Designing a nanobody against Immunity protein 22

A tyrosine set among acidic loops marked the site on Immunity protein 22 from Clostridiaceae where this nanobody was modelled. All structures and binding outcomes described here were computed, not measured.

Target sequence: MNTKRIYEFLEKQGLDEIDEIEYKEKIAVFNFVYTFDEAEIEAAKAYANDNYEDKGEDVWYDEYFLPYLVDIAVDNVKDIVEDLAEEFDLNFDFVTYELDRNFFEQCEFVLVVSDKDVQFDIDKVLDDLEL

Starting nanobody: EVQLVESGGGLVQTGDSLRLSCAASGSKNALRRAAWFRQAPGKQRELVARVGAGDKTYYADFAKVRFTISRDTAKQTVYLQMSSLRPEDTAVYYCAVRGIRGTYWGQGTQVTVSS

Predicted structure:
């Protein structure tokens, strides 16, 4: 597994603040952010405005605005990582961090990849790295 | 479990400088992405600054000129250097880091800026 080329692939796809966290041979861990552009933020606001039915600020954020943004980020990252895994012949799993109404311009991810003959449990990897 | 302890707050005068510290424990990786927030009475908590991978920083508009976030991973500490303080900077300042299932917050340190 060539982690430098994996890093470069992720960077070329426009993911930001990419960092490799040392873990084990044949299992690589990457932490990065998906940065929303202005259009994505405005779309999430429009979605929340159209659907929250004046039920308050908590509903606006927690039921509509933040979930909409997370869905955008997860969908885009999933497409990138599936392409990565196909090109480099890898197993993968990832998690996203909860998005915060106080700071929602970036969605944070942990990606774990391994050689095809290596299995891992992402929950154990996260626990081992104290993430 | 990550634990965060802020310090360095206090009563200061307009124009003064103040350095806040946030000590992290419970994880070597706790400070990979760390932030300072503040909350004034009757207001919502707002981002002040954050530091991420490769020491990349982000500042709220009100903080861009007067505040500097920094990190010392050897000491497991993140700092907020505040200069040219104004009464409107009066707030409880919180250190924050993200975990998978939510944000870890410190208990906060009070900054009070008198005229």
């Amino acid at each position: 597994m060539n982690t430098k080329r994996i890093y470069e692939f992720l960077e070329k796809q426009g993911l930001d603040e990419i960092d490799e966290i040392e873990y084990k041979e044949k299992i690589a861990v990457f932490n990065f952010v998906y940065t929303f552009d202005e259009a994505e933020i405005e779309a999430a606001k429009a979605y929340a405005n159209d659907n929250y039915e004046d039920k308050g600020e908590d509903v606006w954020y927690d039921e509509y605005f933040l979930p909409y943004l997370v869905d955008i980020a997860v969908d885009n990252v999933k497409d990138i990582v599936e392409d990565l895994a196909e090109e480099f012949d890898l197993n993968f799993d990832f998690v996203t961090y909860e998005l915060d109404r106080n700071f929602f311009e970036q969605c944070e991810f942990v990606l774990v990849v391994s050689d095809k003959d290596v299995q891992f449990d992402i929950d154990k990897v996260l626990d081992d790295l104290e993430l | 479990e990550v634990q965060l302890v802020e310090s360095g707050g206090g009563l200061v005068q307009t124009g003064d400088s103040l350095r806040l510290s946030c000590a992290a424990s419970g994880s070597k990786n706790a400070l990979r992405r760390a932030a300072w927030f503040r909350q004034a009475p009757g207001k919502q908590r707002e981002l002040v600054a954050r530091v991420g991978a490769g020491d990349k920083t982000y500042y709220a508009d009100f903080a861009k000129v007067r505040f500097t976030i920094s990190r010392d991973t050897a000491k497991q500490t993140v700092y907020l250097q505040m200069s040219s303080l104004r009464p409107e900077d009066t707030a409880v300042y919180y250190c924050a880091v993200r975990g998978i299932r939510g944000t870890y917050w410190g208990q906060g340190t009070q900054v009070t800026v008198s005229s």

Numbering runs sequentially along each chain, not by an antibody scheme. At the start, that tyrosine, target Tyr97, lay against Arg98 and Ile100 of CDR3, the binder's third binding loop. CDR1 reached target Glu17, Asp19, Glu108 and the C-terminal tail, while CDR2 and the framework met target Phe103.

1. Computationally, the variant carrying A53K bound less favorably than the starting design. In CDR2, Ala53 had rested against target Glu17. The lysine also reached target Ile18 and Asp19 and hydrogen-bonded to Tyr7 and the Ile18 backbone. It formed no salt bridge, so the cost of confining a charged side chain may have outweighed the new contacts.

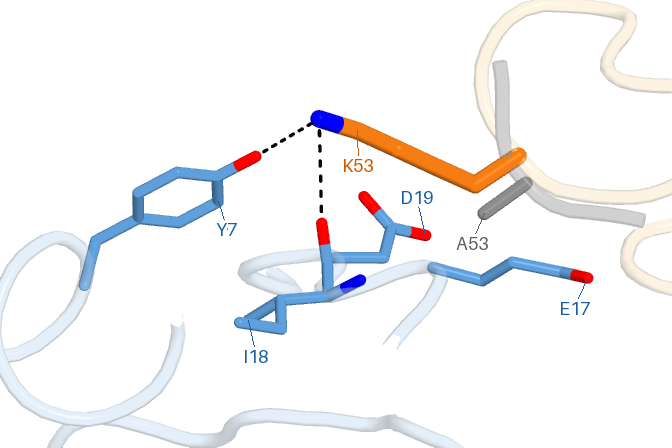
A53K is shown with target Tyr7, Glu17, Ile18 and Asp19, with the old side chain gray, the new one orange and target residues blue. The close-ups each come from a single predicted structure, whose polar contacts are dashed; the description keeps to bonds found in a majority of the models.

2. The R98I variant roughly matched the starting design in predicted binding. The shorter CDR3 side chain only grazed target Tyr97, and the binder shifted, rearranging the hydrogen bonds from its Ser27 to the target's tail. The arginine's packing against Tyr97 therefore seemed dispensable, though the mutation was not kept.

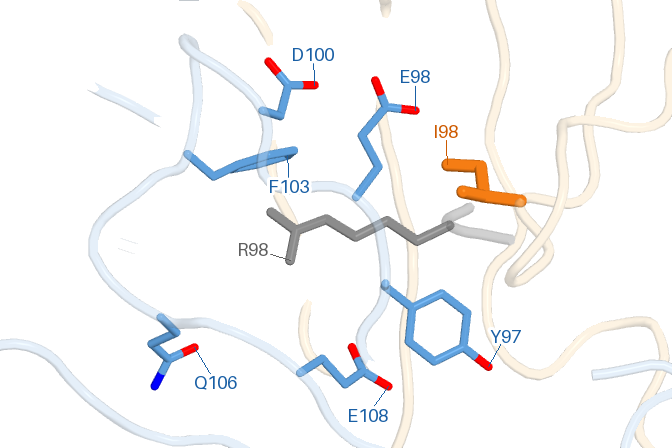
R98I is shown with target Tyr97, Glu98, Asp100 and Glu108.

3. With R32Y and R98I together, the starting design was predicted to be by far the better binder. In CDR1, Arg32 had formed a salt bridge with target Asp19 and leaned on Ile21, but this variant could not be placed reliably. Since R98I alone was tolerated, replacing Arg32 was the likely cause.

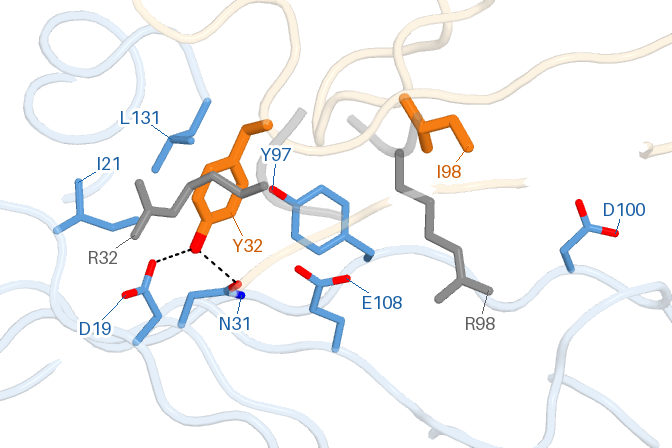
R32Y and R98I are shown with target Asp19, Ile21, Asn31 and Tyr97.

4. The variant carrying G99V and G102N was computed to bind far less favorably than the starting design. These CDR3 glycines had brushed target Tyr97 and Glu98, respectively, and neither replacement found a stable partner. Glycine permits unusual backbone shapes, so one or both mutations may have strained the loop.

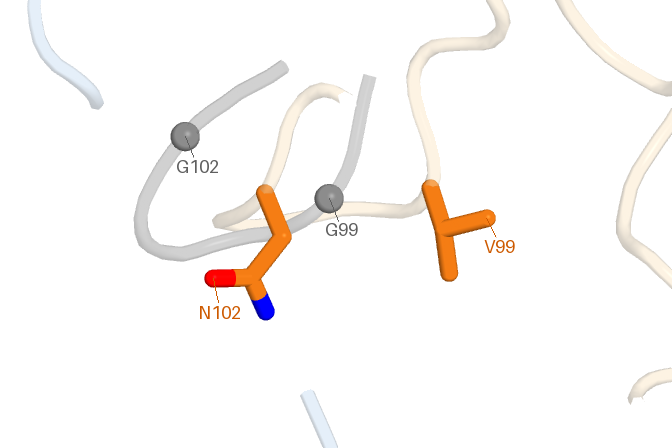
G99V and G102N are shown with the old binder laid onto the new pose.

5. The R33L variant fell far short of the starting design in predicted binding. In CDR1, Arg33 had formed salt bridges with target Glu17 and Glu108 and hydrogen-bonded to Asn31. Leucine's side chain can do neither, which probably explains why no dependable binding arrangement emerged.

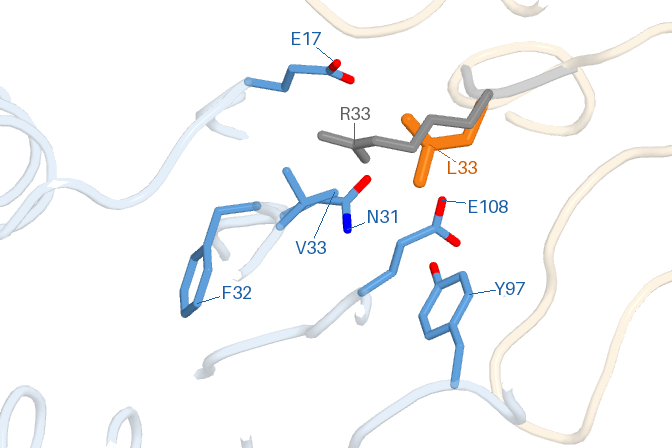
R33L is shown with target Glu17, Asn31, Val33 and Glu108.

6. Once R98E was made, the starting design was outperformed in predicted binding, and this variant became the best design so far. The glutamate kept little of the arginine's contact with target Tyr97. The binder shifted, its Lys28 pairing with target Glu22 and its Arg33 releasing target Glu17. Isoleucine had also shifted the binder without benefit, so removing arginine was apparently not the whole explanation.

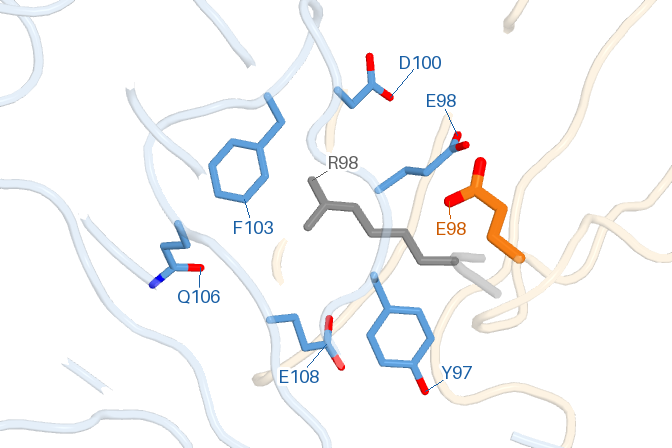
R98E is shown with target Tyr97, Glu98, Asp100 and Glu108.

7. Computationally, the G26P variant bound comparably to the best design so far and was set aside. Both glycine and proline only skimmed target Glu130, suggesting that this edge of CDR1 tolerated a stiffer backbone without profiting from it.

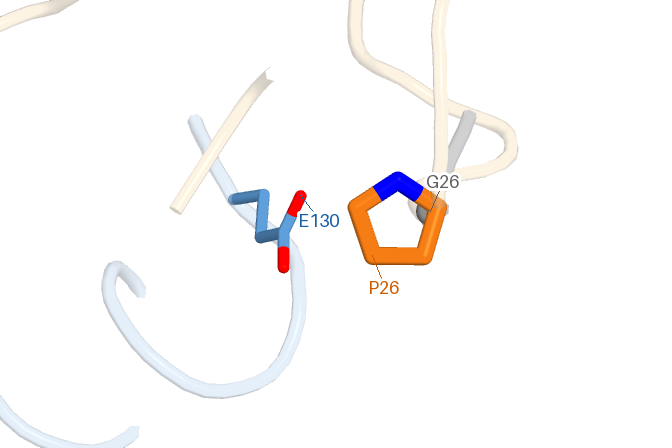
G26P is shown with target Glu130.

8. The Y58F variant about equalled the best design so far in modelled binding and was not retained. In CDR2, Tyr58 had lain against target Phe103. Phenylalanine preserved that contact and added target Asn102, so the tyrosine's hydroxyl appeared to matter little.

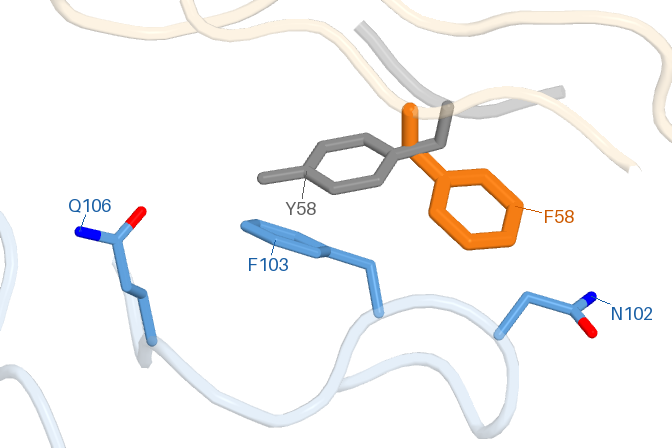
Y58F is shown with target Asn102, Phe103 and Gln106.

9. With G54N and Y58R, the best design so far was matched in predicted binding and stayed in place. In CDR2, Asn54 hydrogen-bonded to target Glu17, which glycine had hardly reached, while Arg58 took over the packing against target Phe103. New hydrogen bonds often just replace bonds to water, although the two mutations could also have offset each other.

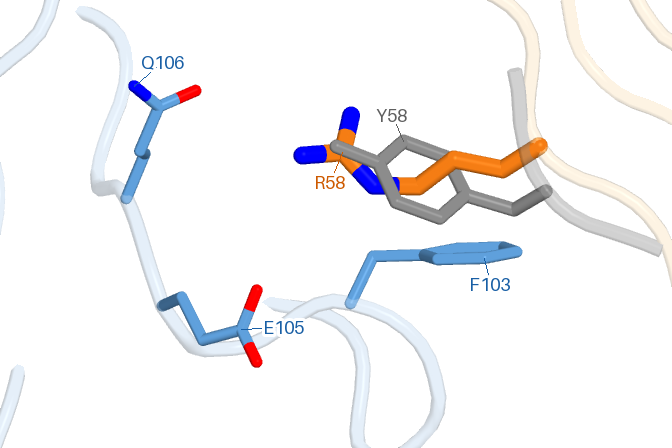
Y58R is shown with target Phe103, Glu105 and Gln106.

10. The variant carrying A53G and G99M was computed to bind about as well as the best design so far, and neither mutation was kept. Binder position 53 stayed in only faint contact. Met99 lay against target Glu130 and Leu131, where glycine had offered little, but the added packing brought this pair no net gain.

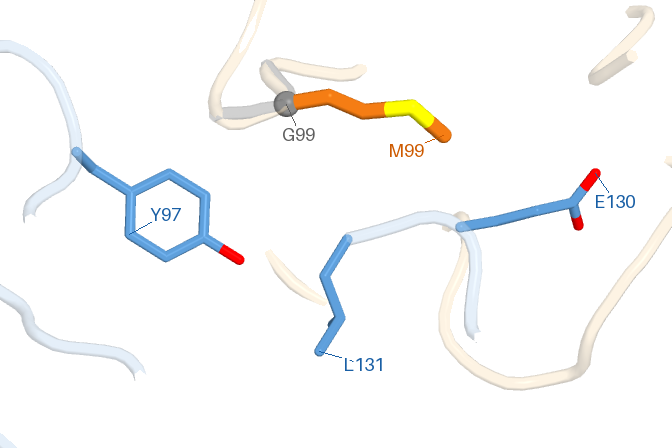
G99M is shown with target Tyr97, Glu130 and Leu131.

11. The variant with G54L and G99K outperformed the best design so far in predicted binding, and both mutations were carried forward. Where the glycines had made only glancing contact, Leu54 settled against target Glu17 and Asp19, and Lys99 against target Glu130 and Leu131. Unlike methionine, lysine also formed a salt bridge with Glu130, plausibly suiting the acidic tail. This variant alone could not divide the credit.

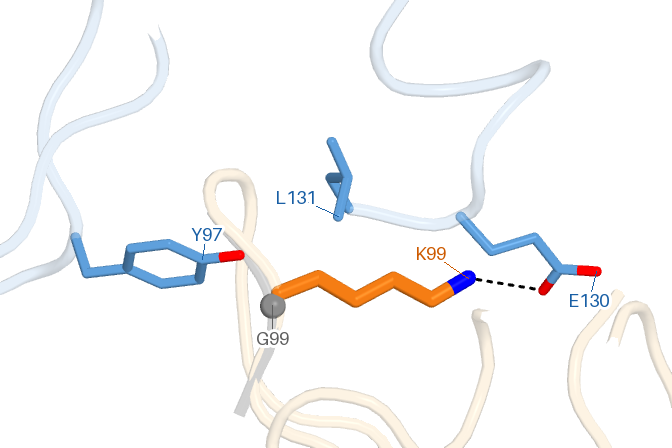
G99K is shown with target Tyr97, Glu130 and Leu131.

12. When R32Y and A53I were introduced, the best design so far remained the better predicted binder. Tyr32 lay against target Leu129 and Leu131, abandoning the arginine's links to Asp19, Ile21 and Asn31. Ile53 reached much more of the target than alanine had, including Ile21 and Tyr97, but this apparently did not make up for the lost polar bonds.

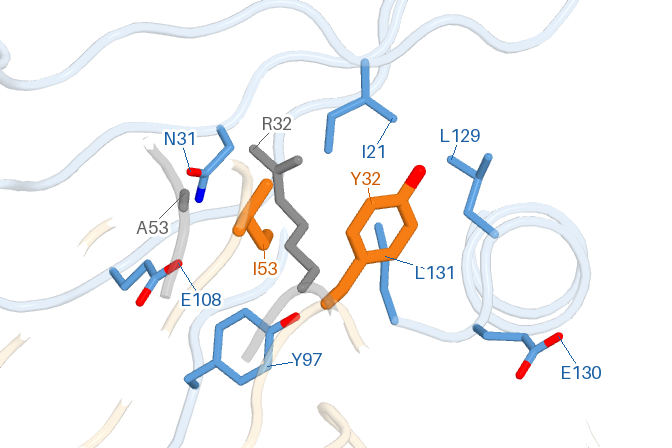
R32Y and A53I are shown with target Ile21, Asn31, Tyr97, Leu129 and Leu131.

13. Computationally, the variant carrying N29D and L54I bound less favorably than the best design so far. In CDR1, Asp29 lost the asparagine's light contact with target Leu129 and Glu130, while Ile54 kept the same partners as leucine. Repulsion from the acidic tail was a plausible cause, though isoleucine's different branching could have contributed.

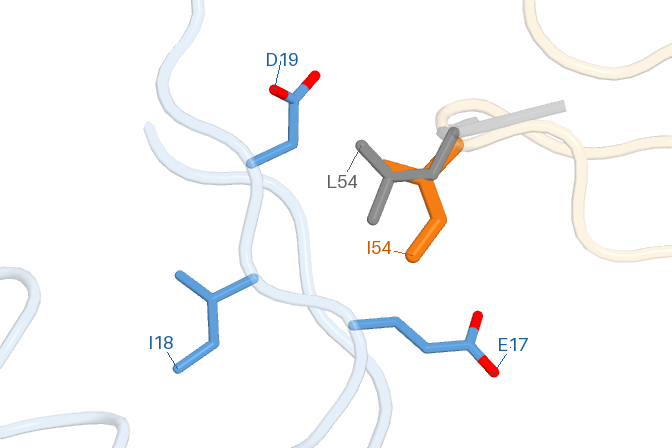
L54I is shown with target Glu17, Ile18 and Asp19.

14. The K99G variant underperformed the best design so far in modelled binding. Restoring glycine removed the salt bridge to target Glu130 and most of the packing on the tail. Because binder Leu54 remained, this comparison isolated a contribution from Lys99.

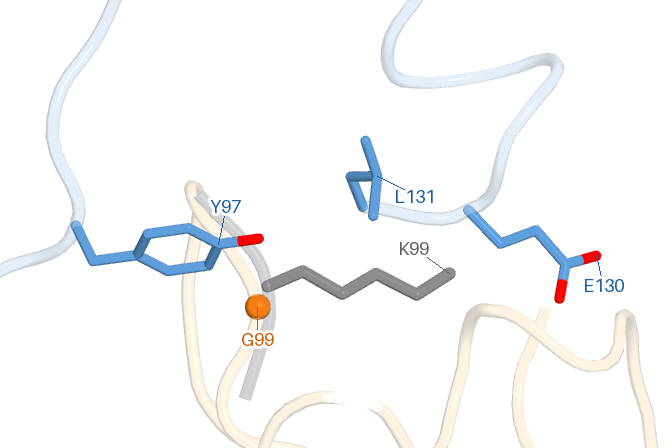
K99G is shown with target Tyr97, Glu130 and Leu131.

15. With Y58E, the best design so far was surpassed in predicted binding, and the mutation was kept. Binder Tyr58 had packed against target Phe103 and hydrogen-bonded to the Asn102 backbone, whereas glutamate retained only the packing. These contacts did not explain the gain.

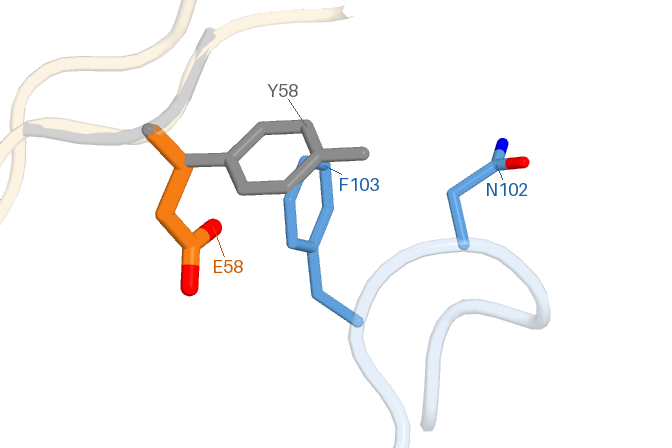
Y58E is shown with target Asn102 and Phe103.

16. The R32L variant was computed to bind far less favorably than the best design so far. Leucine met target Glu130, giving up the salt bridge to Asp19, the hydrogen bond to Asn31 and the packing against Ile21. Together with both R32Y variants, this suggested that the site needed arginine's reach and charged tip more than hydrophobic bulk.

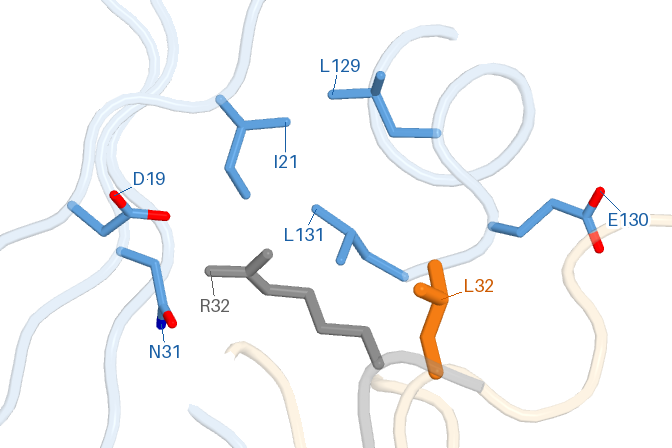
R32L is shown with target Asp19, Ile21, Asn31 and Glu130.

17. The N29G variant was about level with the best design so far in predicted binding and was not adopted. Glycine lost the asparagine's hydrogen bond to the backbone of target Leu129, so that bond seemed to contribute little.

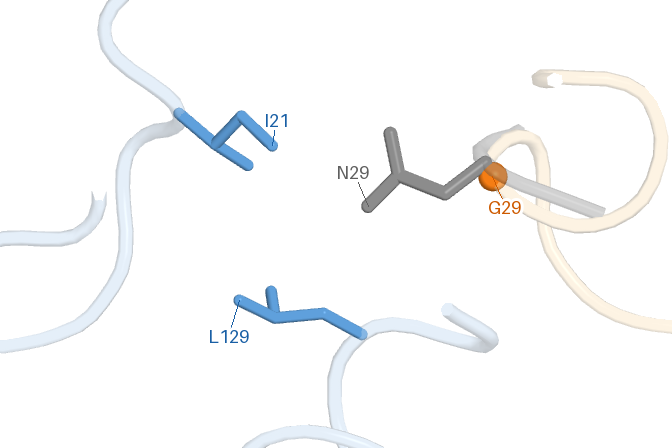
N29G is shown with target Ile21 and Leu129.

18. With K99G and R101Y, the best design so far was predicted to be much the better binder. CDR3 lost its salt bridges to target Glu130 and Asp123, although Tyr101 hydrogen-bonded to Asp123 and rested against target Leu126. K99G had already hurt in an earlier background, and the larger drop here hinted that the charge of Arg101 mattered too.

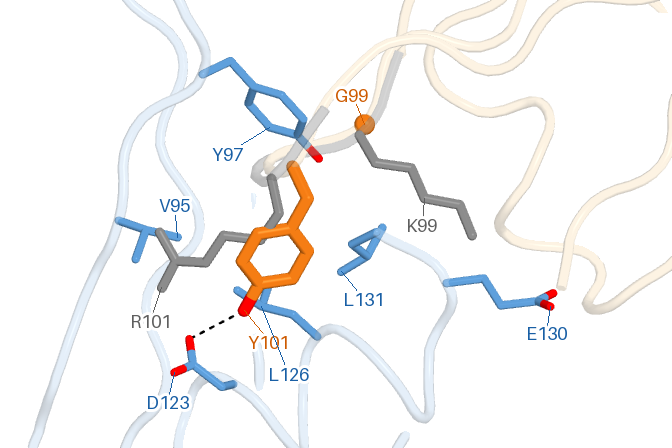
R101Y and K99G are shown with target Asp123, Leu126, Glu130 and Leu131.

The best design overall was variant 15, which carried G54L, Y58E, R98E and G99K. It had a confidently modelled interface and was predicted to bind far better than the starting design.

Final nanobody: EVQLVESGGGLVQTGDSLRLSCAASGSKNALRRAAWFRQAPGKQRELVARVGALDKTEYADFAKVRFTISRDTAKQTVYLQMSSLRPEDTAVYYCAVEKIRGTYWGQGTQVTVSS

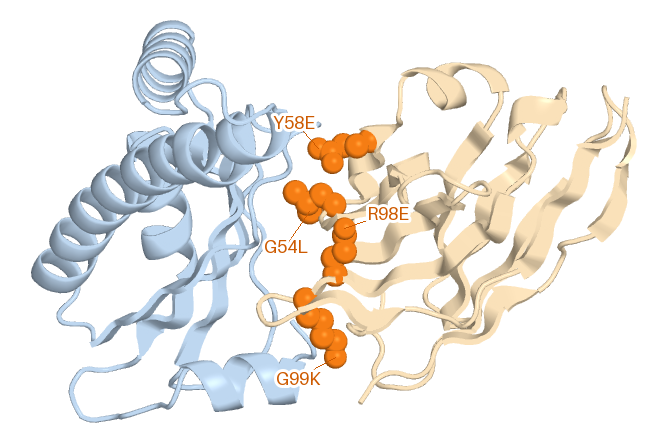
The final complex is shown with the target pale blue, the binder pale orange and the side chains that differ from the start as orange spheres.

Overall, the predictions favored long, positively charged binder side chains placed against particular target acids: Arg32 at Asp19, Arg33 at Glu108, Lys99 at Glu130 and, less certainly, Arg101 at Asp123. Hydrophobic packing accompanied them, with binder Ile100 against target Tyr97, Leu126 and Leu131, binder Leu47 against target Phe103, and binder Leu54 against target Glu17 and Asp19, though none of these was tested alone.

Positive charge was not favored everywhere. Glutamate did best at binder positions 58 and 98, for reasons the contacts left unclear, and position 53 seemed best kept small. The predictions argued against trading the CDR1 arginines for uncharged bulk, and against assuming that extra contacts would make up for a well-placed salt bridge.